The target is a nuclear transport factor 2 family protein from Actinomycetota.

Target sequence: MAKEHPNVMIAREGFEAFEKGDMGWMDEHLSDDVVWHVGGNSKWAGAYEGKAKVLDMFVRQTQAMGSSPDVDIHDILGNDEHVVTLGTARATGPDGSSAEWKYVQVFHIKDGKAVEVWGMAENDAAVDPFLDRLPG

Starting minibinder sequence: RRRRRRDALDADDIEKLEELAEELVDADVDAVMAAADRFVEENGLPRGLVTMVRRVLYIAYLLARERRRR

Co-folded model of the target and the binder:
């Protein structure tokens, strides 16, 4: 029975749950005190402290865009301390503008939970103007 | 009037989902997921939005339960 690292398996299961709309993964695997860093220099950039604030941020982004970004995960890598997801995001705003960017998300793991997360685009200049045009 | 953009959630939809989450605060997750699917159908939203509506309602439910604890 070959197995990926447990943290990679948990992350993979979490991505699958997220695709079905089941937010139980985030509730179970984000620390209550998690800090989520949104990279770049847009009005959305910065640190979101605490699981409740992180979850609310996802709702506010959905409200601002009117839809969810389309995320295509290319790979999930990890060890005892970190999980890294590599992918491409595509989003469309309410004014019909759109953006597509390569993207890395790094999770710092302690005791099976993410305690810190960094989301980073390959090129902030490709995505920051799109984010700054969103209402809110 | 103007054709509403029915391939997207608007602020009114989000507010309704937050209200629904409060009504469901004592329900189990299966009921929450089923309520999201019904919301899509009852509000004339395309079925392609089901996953997004599930995410929003589920998050609102989790936040409502957290508020109920304090």
């Amino acid at each position: 029975m070959a197995k990926e690292h447990p943290n990679v398996m948990i992350a993979r299961e979490g991505f699958e749950a997220f695709e079905k709309g089941d937010m139980g993964w985030m509730d179970e695997h984000l620390s209550d005190d998690v800090v989520w860093h949104v990279g770049g220099n847009s009005k959305w950039a910065g640190a979101y402290e605490g699981k409740a604030k992180v979850l609310d941020m996802f709702v506010r982004q959905t409200q601002a865009m009117g839809s969810s970004p389309d995320v295509d995960i290319h790979d999930i890598l990890g060890n005892d301390e970190h999980v890294v997801t590599l992918g491409t995001a595509r989003a469309t705003g309410p004014d019909g503008s759109s953006a597509e960017w390569k993207y890395v998300q790094v999770f710092h793991i302690k005791d099976g939970k993410a305690v810190e997360v960094w989301g980073m685009a390959e090129n902030d200049a490709a995505v920051d103007p799109f984010l700054d045009r969103l209402p809110g | 009037r103007r054709r509403r953009r029915r391939d997207a959630l608007d602020a009114d939809d989000i507010e309704k989902l937050e209200e629904l989450a409060e009504e469901l605060v004592d329900a189990d997750v299966d009921a929450v997921m089923a309520a999201a699917d019904r919301f899509v159908e009852e509000n004339g939203l395309p079925r392609g939005l089901v996953t997004m509506v599930r995410r929003v309602l589920y998050i609102a439910y989790l936040l409502a339960r957290e508020r109920r604890r304090r």

Every structure here, and every gain, loss or lack of change in binding, is computed rather than measured.

## Variant 1

What does lysine in place of the binder's loop residue Ala8 do?

Result: Predicted binding is stronger. Alanine only rests against the target's Gly66. Lysine keeps that contact, reaches Pro94, and hydrogen-bonds to Ser67, Thr92 and the backbone of Met65. Its long, amine-tipped side chain appears to suit oxygen atoms that alanine cannot engage. This variant becomes the running best.

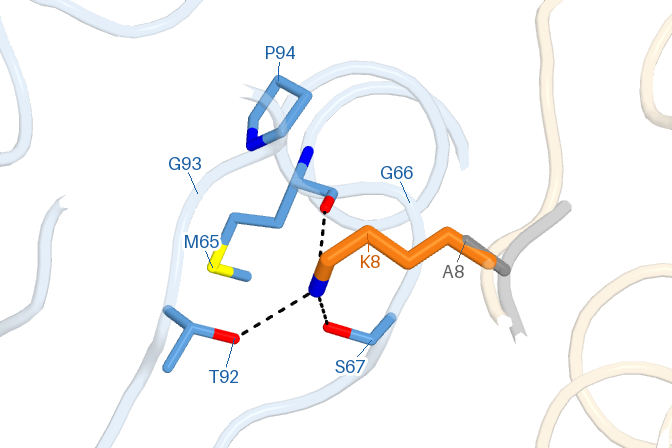
Lysine in place of Ala8 near Met65, Gly66, Ser67, Thr92 and Pro94, with the old side chain gray, the new one orange and target residues blue. These views use one predicted model apiece and draw its polar contacts as dashes; the description keeps to bonds found in a majority of the models.

## Variant 2

How does the binder fare with leucine in place of Met52, alanine in place of Val56 and threonine in place of Ile59, all in helix 3?

Result: Predicted binding is much weaker. The binder shifts, and its Lys8 loses contacts with the target's Met65, Gly66 and Ser67. Leu52 gives up the target's Ser67 and Ser68, Ala56 trades Thr62 for Val59, and Thr59 leaves Met23 and Val59. Smaller side chains may cover this hydrophobic surface poorly, but no single swap can be blamed.

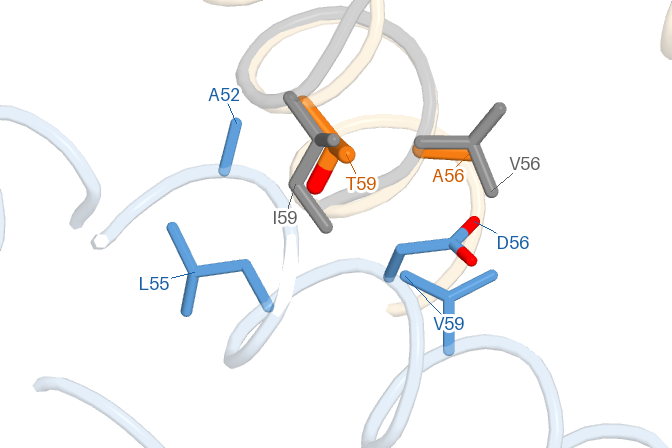
Threonine in place of Ile59 and alanine in place of Val56 near the target's Leu55, Asp56 and Val59, with the old binder laid onto the new pose.

## Variant 3

What follows from phenylalanine in place of loop residue Leu9, with glutamate in place of both Arg54 and Arg55 in helix 3?

Result: Together they are predicted to weaken binding greatly, and no reliable pose emerges. In the running best, Leu9 bonds backbone to backbone with the target's Gly66, while Arg54 and Arg55 hydrogen-bond to the backbones of Lys20 and Phe18, respectively. Glutamate cannot donate such bonds, a plausible cause, though the swaps are not separated here.

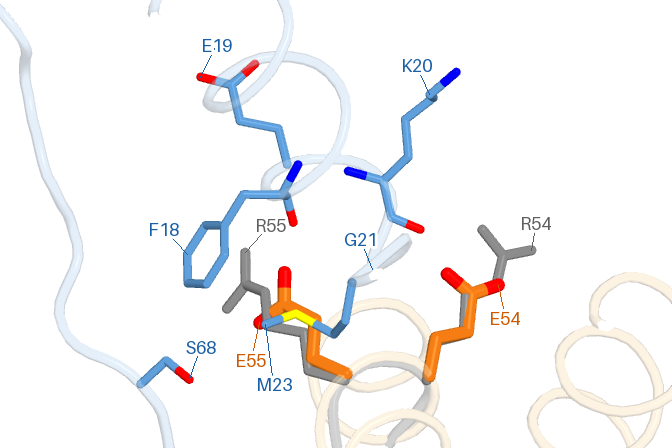
Glutamate in place of Arg54 and Arg55 near the target's Phe18, Lys20, Gly21 and Met23, with the variant laid onto the earlier pose.

## Variant 4

What happens with lysine in place of Glu18 in helix 1?

Result: Predicted binding is weaker. Glutamate forms a salt bridge with the target's Arg60, whereas lysine merely grazes Val59 and Gln63. Losing the bridge without gaining another probably outweighs the extra packing that helix 3 finds on the target's Leu55 and Phe58.

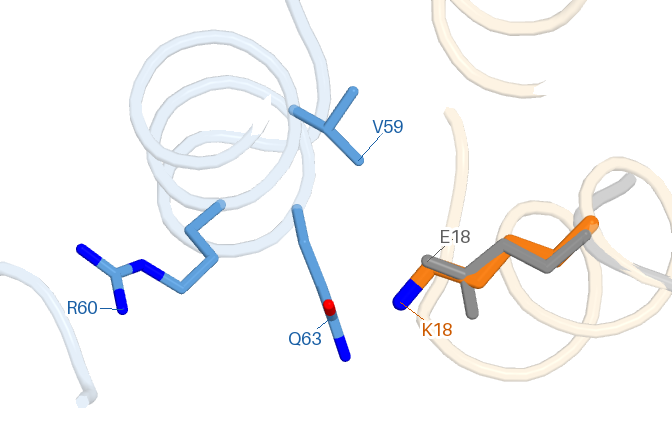
Lysine in place of Glu18 near the target's Val59, Arg60 and Gln63.

## Variant 5

What comes of methionine in place of Leu9, leucine in place of Ile14 in helix 1, and glutamate in place of Leu63 in helix 3?

Result: Predicted binding is about the same. Positions 9 and 14 lose their respective contacts with the target's Gly66 and Gln63. Glu63 only brushes Ala52, where leucine lay against both Ala52 and Asp56. The binder shifts and Lys8 loses contacts, but new packing on the target's Met23, Asp27 and Gln63 may compensate. The running best stands.

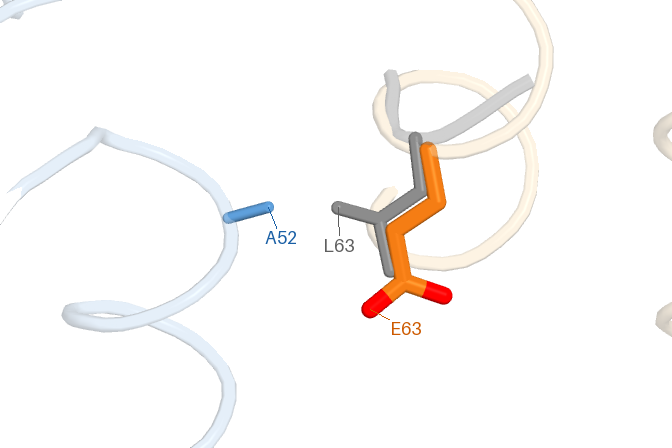
Glutamate in place of Leu63 near the target's Ala52, with the old binder laid onto the new pose.

## Variant 6

What does arginine in place of Leu9 do on its own?

Result: There is little change in predicted binding, and the swap is not kept. The backbone bond to the target's Gly66 goes, arginine finds no lasting partner, and Lys8 loses contacts as the binder shifts. Possibly offsetting this, the binder's Val29 and Met33 settle on the target's Asp27 and Met23, and Arg55 bonds to the backbone of Glu19.

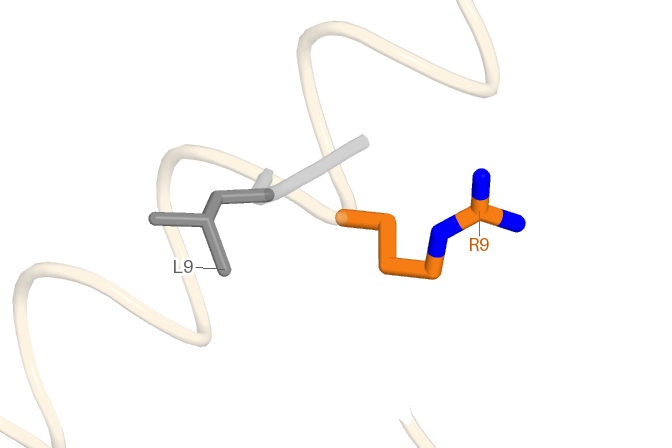
Arginine in place of Leu9, with the old binder laid onto the new pose and no target residue close enough to draw.

## Variant 7

What is the effect of alanine in place of Arg54?

Result: This swap is predicted to weaken binding sharply, leaving no dependable pose. Arginine lies against the target's Gly21 and hydrogen-bonds to the backbone of Lys20. Alanine has neither the reach nor the donor group, which suggests that these contacts help anchor helix 3.

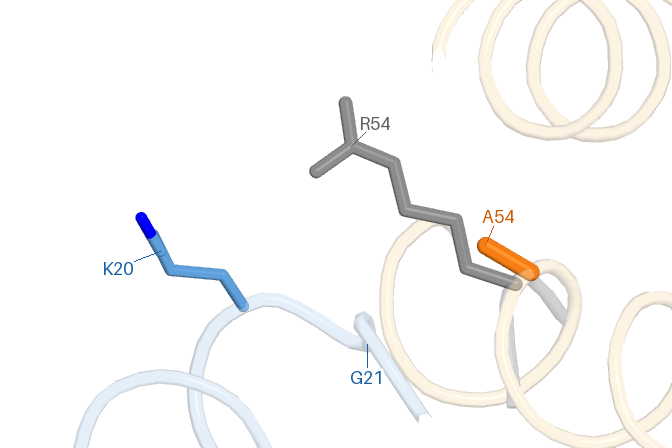
Alanine in place of Arg54 near the target's Lys20 and Gly21, with the variant laid onto the earlier pose.

## Variant 8

And asparagine in place of Arg55?

Result: Predicted binding is far weaker, again without a trustworthy pose. Arginine packs against the target's Phe18, Gly21 and Met23 while hydrogen-bonding to Ser68 and the Phe18 backbone. Asparagine can donate hydrogen bonds too, but it is uncharged and probably too short to span these partners.

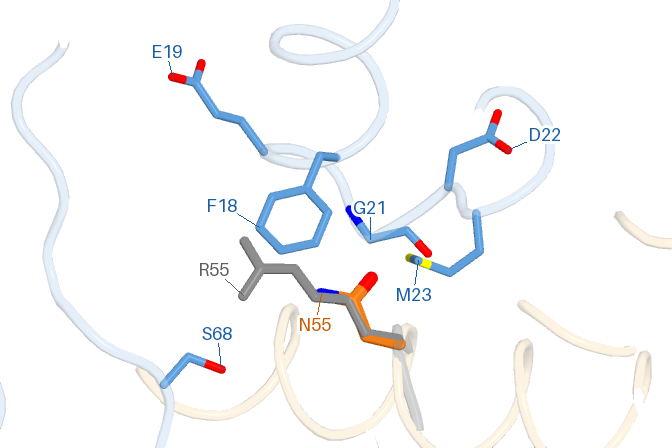
Asparagine in place of Arg55 near the target's Phe18, Gly21, Met23 and Ser68, with the variant laid onto the earlier pose.

## Variant 9

How does glutamate in place of Arg55 fare alone?

Result: Predicted binding is much weaker. Glutamate touches the target's Met23 and Val59 in a shifted pose, but the bonds to Phe18 and Ser68 vanish, as do hydrogen bonds from the binder's Lys8. This swap alone could account for variant 3. Alongside the asparagine result, it suggests that the site needs both length and a positive, hydrogen-donating tip.

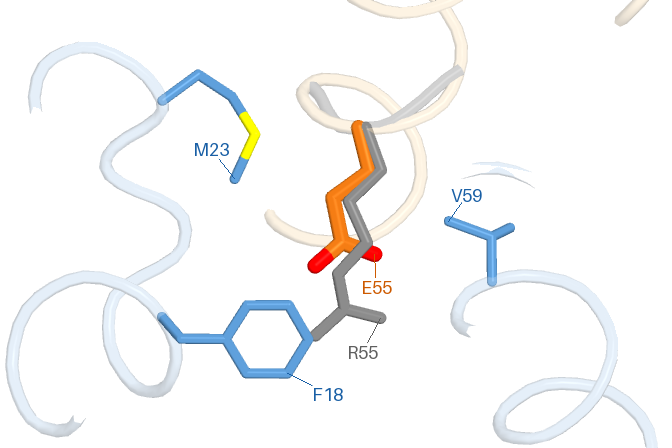
Glutamate in place of Arg55 near the target's Phe18, Met23 and Val59, with the old binder laid onto the new pose.

## Variant 10

What does methionine in place of Ile59 do?

Result: Predicted binding is much stronger. Isoleucine sits on the target's Met23, Leu55 and Val59. Methionine keeps Met23 and Leu55 and extends to Met26 and Phe58, so its longer, unbranched chain seems to fit this hydrophobic patch better. Elsewhere, the binder's Arg5 gains a bond to the backbone of the target's Pro94, while Tyr58 loses its bond to Asp22. This is the new running best, carrying Lys8 and Met59.

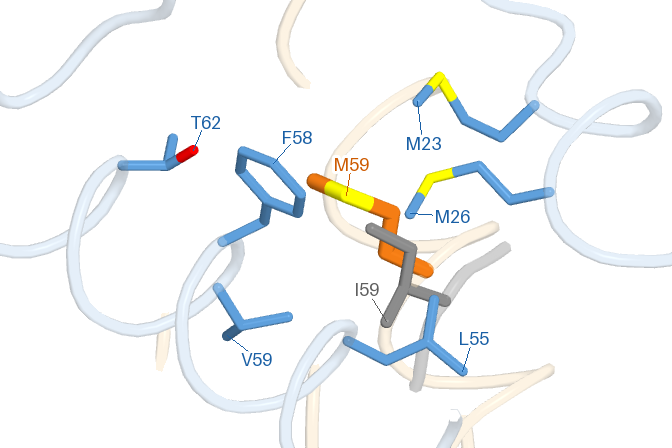
Methionine in place of Ile59 near the target's Met23, Met26, Leu55, Phe58 and Val59.

## Variant 11

What about lysine in place of Arg65 in helix 3?

Result: Predicted binding is essentially unchanged, so arginine stays. Neither residue makes lasting contact with the target, and the charge is preserved. Elsewhere, the binder's Lys8 picks up the target's Gly93 and Arg5 lets go of Pro94.

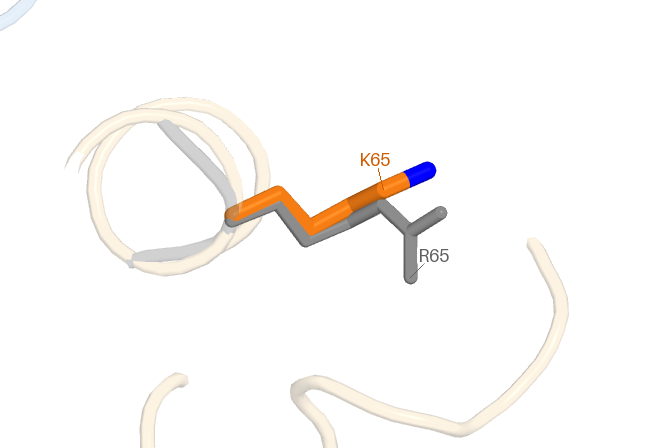
Lysine in place of Arg65, with no target residue close enough to draw.

## Variant 12

What follows from serine in place of Met52, isoleucine in place of Leu62 and methionine in place of Glu66, all in helix 3?

Result: The combination is predicted to strengthen binding. Ser52 keeps the contact with the target's Ser67 and adds a hydrogen bond to the Ser68 backbone. Ile62 retains Asp27 and Leu55 but loses Met26. Glu66 had a salt bridge with the target's Lys51 but also sat near the like-charged Asp32; methionine gives up both and lies against Lys51 and Ala52.

The new bond and the relief of repulsion may each help, although the credit cannot be divided. All three swaps join the running best.

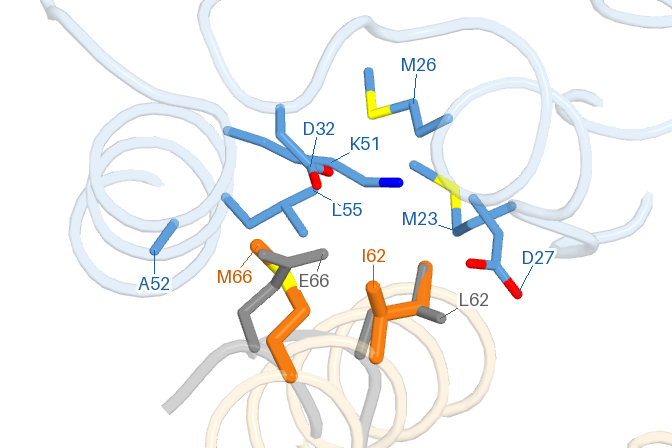
Methionine in place of Glu66 and isoleucine in place of Leu62 near the target's Asp27, Asp32, Lys51, Ala52 and Leu55.

## Variant 13

What happens with lysine in place of Arg69 in the binder's tail?

Result: Predicted binding holds about level, and the swap is set aside. Arginine only skims the target's Asp32 and lysine has no steady partner, so there seems to be little to lose here.

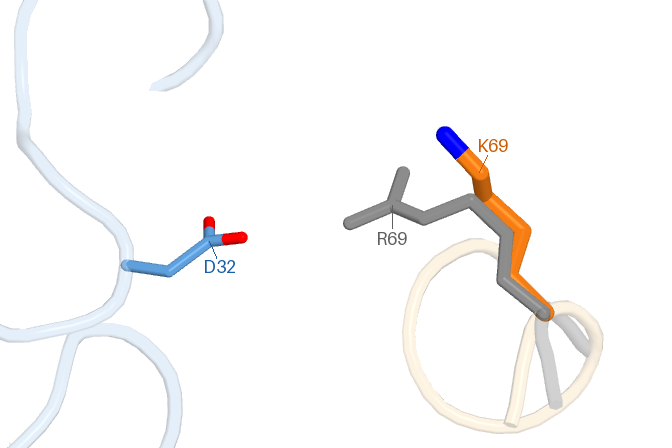
Lysine in place of Arg69 near the target's Asp32.

## Variant 14

How does arginine in place of Leu9 fare in the current running best?

Result: This time predicted binding is weaker. Leucine now packs against the target's Gly66 as well as bonding to its backbone, and arginine does neither. The neighboring Lys8 also loses contact with Gly66 and hydrogen bonds to Ser67 and Thr92. The loop is disturbed much as in variant 6, but no new contacts appear, which may explain the different outcome.

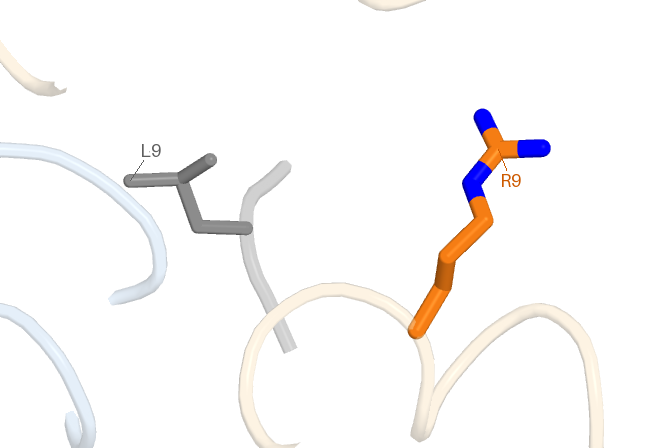
Arginine in place of Leu9, with the old binder laid onto the new pose and no target residue within drawing range.

## Variant 15

What does methionine in place of Tyr58 in helix 3 do?

Result: It makes little difference to predicted binding, so tyrosine remains. The ring covers the target's Asp22, Met23 and Gly24, while methionine touches only Met23. The binder's Ile62 also gains contact with Met23, perhaps making up the difference.

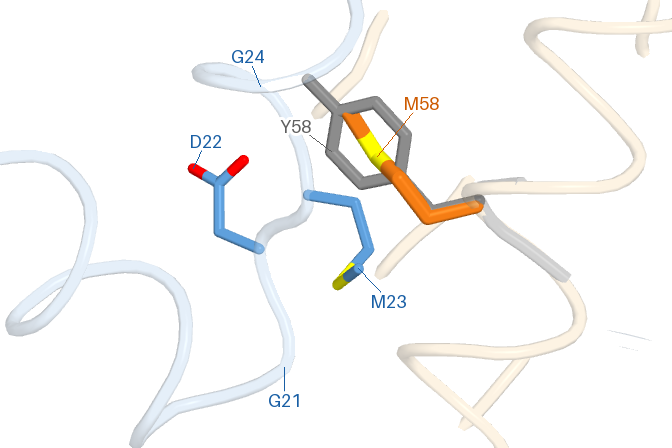
Methionine in place of Tyr58 near the target's Asp22, Met23 and Gly24.

## Variant 16

What is the effect of arginine in place of Glu18?

Result: Predicted binding stays about the same, and glutamate is retained. Glutamate pairs with the target's Arg60 but also lies near the like-charged Asp56. Arginine forms a salt bridge with Asp56 instead. Lysine found no such partner in the earlier design, so having a bridge may matter more than the sign of the charge.

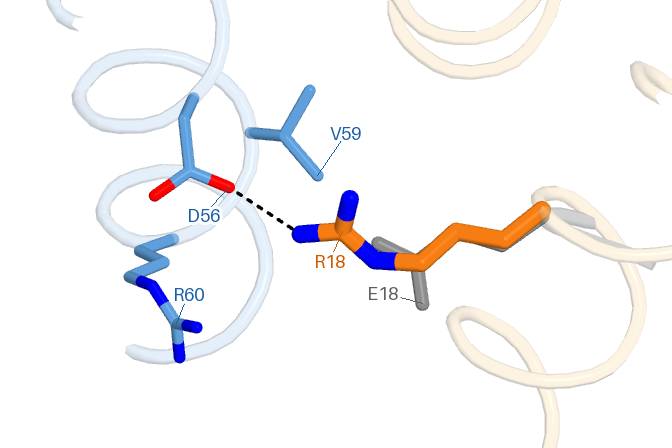
Arginine in place of Glu18 near the target's Asp56, Val59 and Arg60.

## Variant 17

What comes of asparagine in place of Tyr58?

Result: Predicted binding is about unchanged, and the running best stands. Asparagine loses the target's Asp22 and Gly24, keeps Met23 and hydrogen-bonds to the Gly21 backbone. The binder's Ile62 again reaches Met23. Taken with the methionine result, this suggests that the aromatic ring is dispensable.

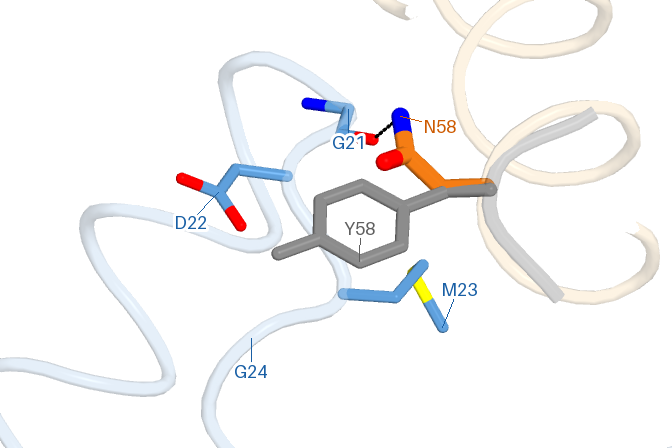
Asparagine in place of Tyr58 near the target's Gly21, Asp22, Met23 and Gly24.

## The overall best

Variant 12 is the best design, carrying Lys8, Ser52, Met59, Ile62 and Met66. Its predicted binding is much stronger than the starting design's, and its interface is modelled with confidence.

Final sequence: RRRRRRDKLDADDIEKLEELAEELVDADVDAVMAAADRFVEENGLPRGLVTSVRRVLYMAYILARMRRRR

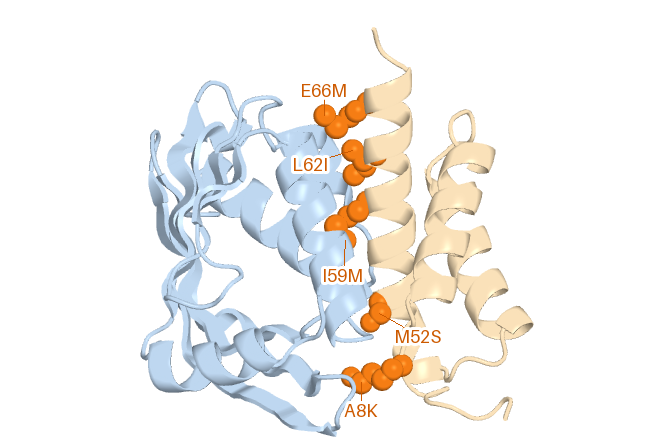
The whole final complex, with the target pale blue, the binder pale orange and side chains that differ from the start as orange spheres.

## What does this target want from a binder?

The predictions favor an interface built around helix 3. Arginines at binder positions 54 and 55 donate hydrogen bonds to the target's backbone at Lys20 and Phe18. Position 59 does best with a long, flexible hydrophobic side chain, methionine, against the target's Met23, Leu55 and Phe58. Ser52, Ile62 and Met66 are favored as a set.

Outside that helix, the predictions favor lysine at binder position 8, reaching the target's Ser67 and Thr92, with Leu9 beside it holding Gly66. Position 18 suits a charged residue that finds a salt bridge, to either Arg60 or Asp56 of the target. Position 58 tolerates varied side chains, and positions 65 and 69 accept lysine or arginine.

The changes to avoid, by these predictions, are short or acidic replacements for Arg54 and Arg55, lysine at 18, arginine at 9 in the final design, and the combination of Leu52, Ala56 and Thr59.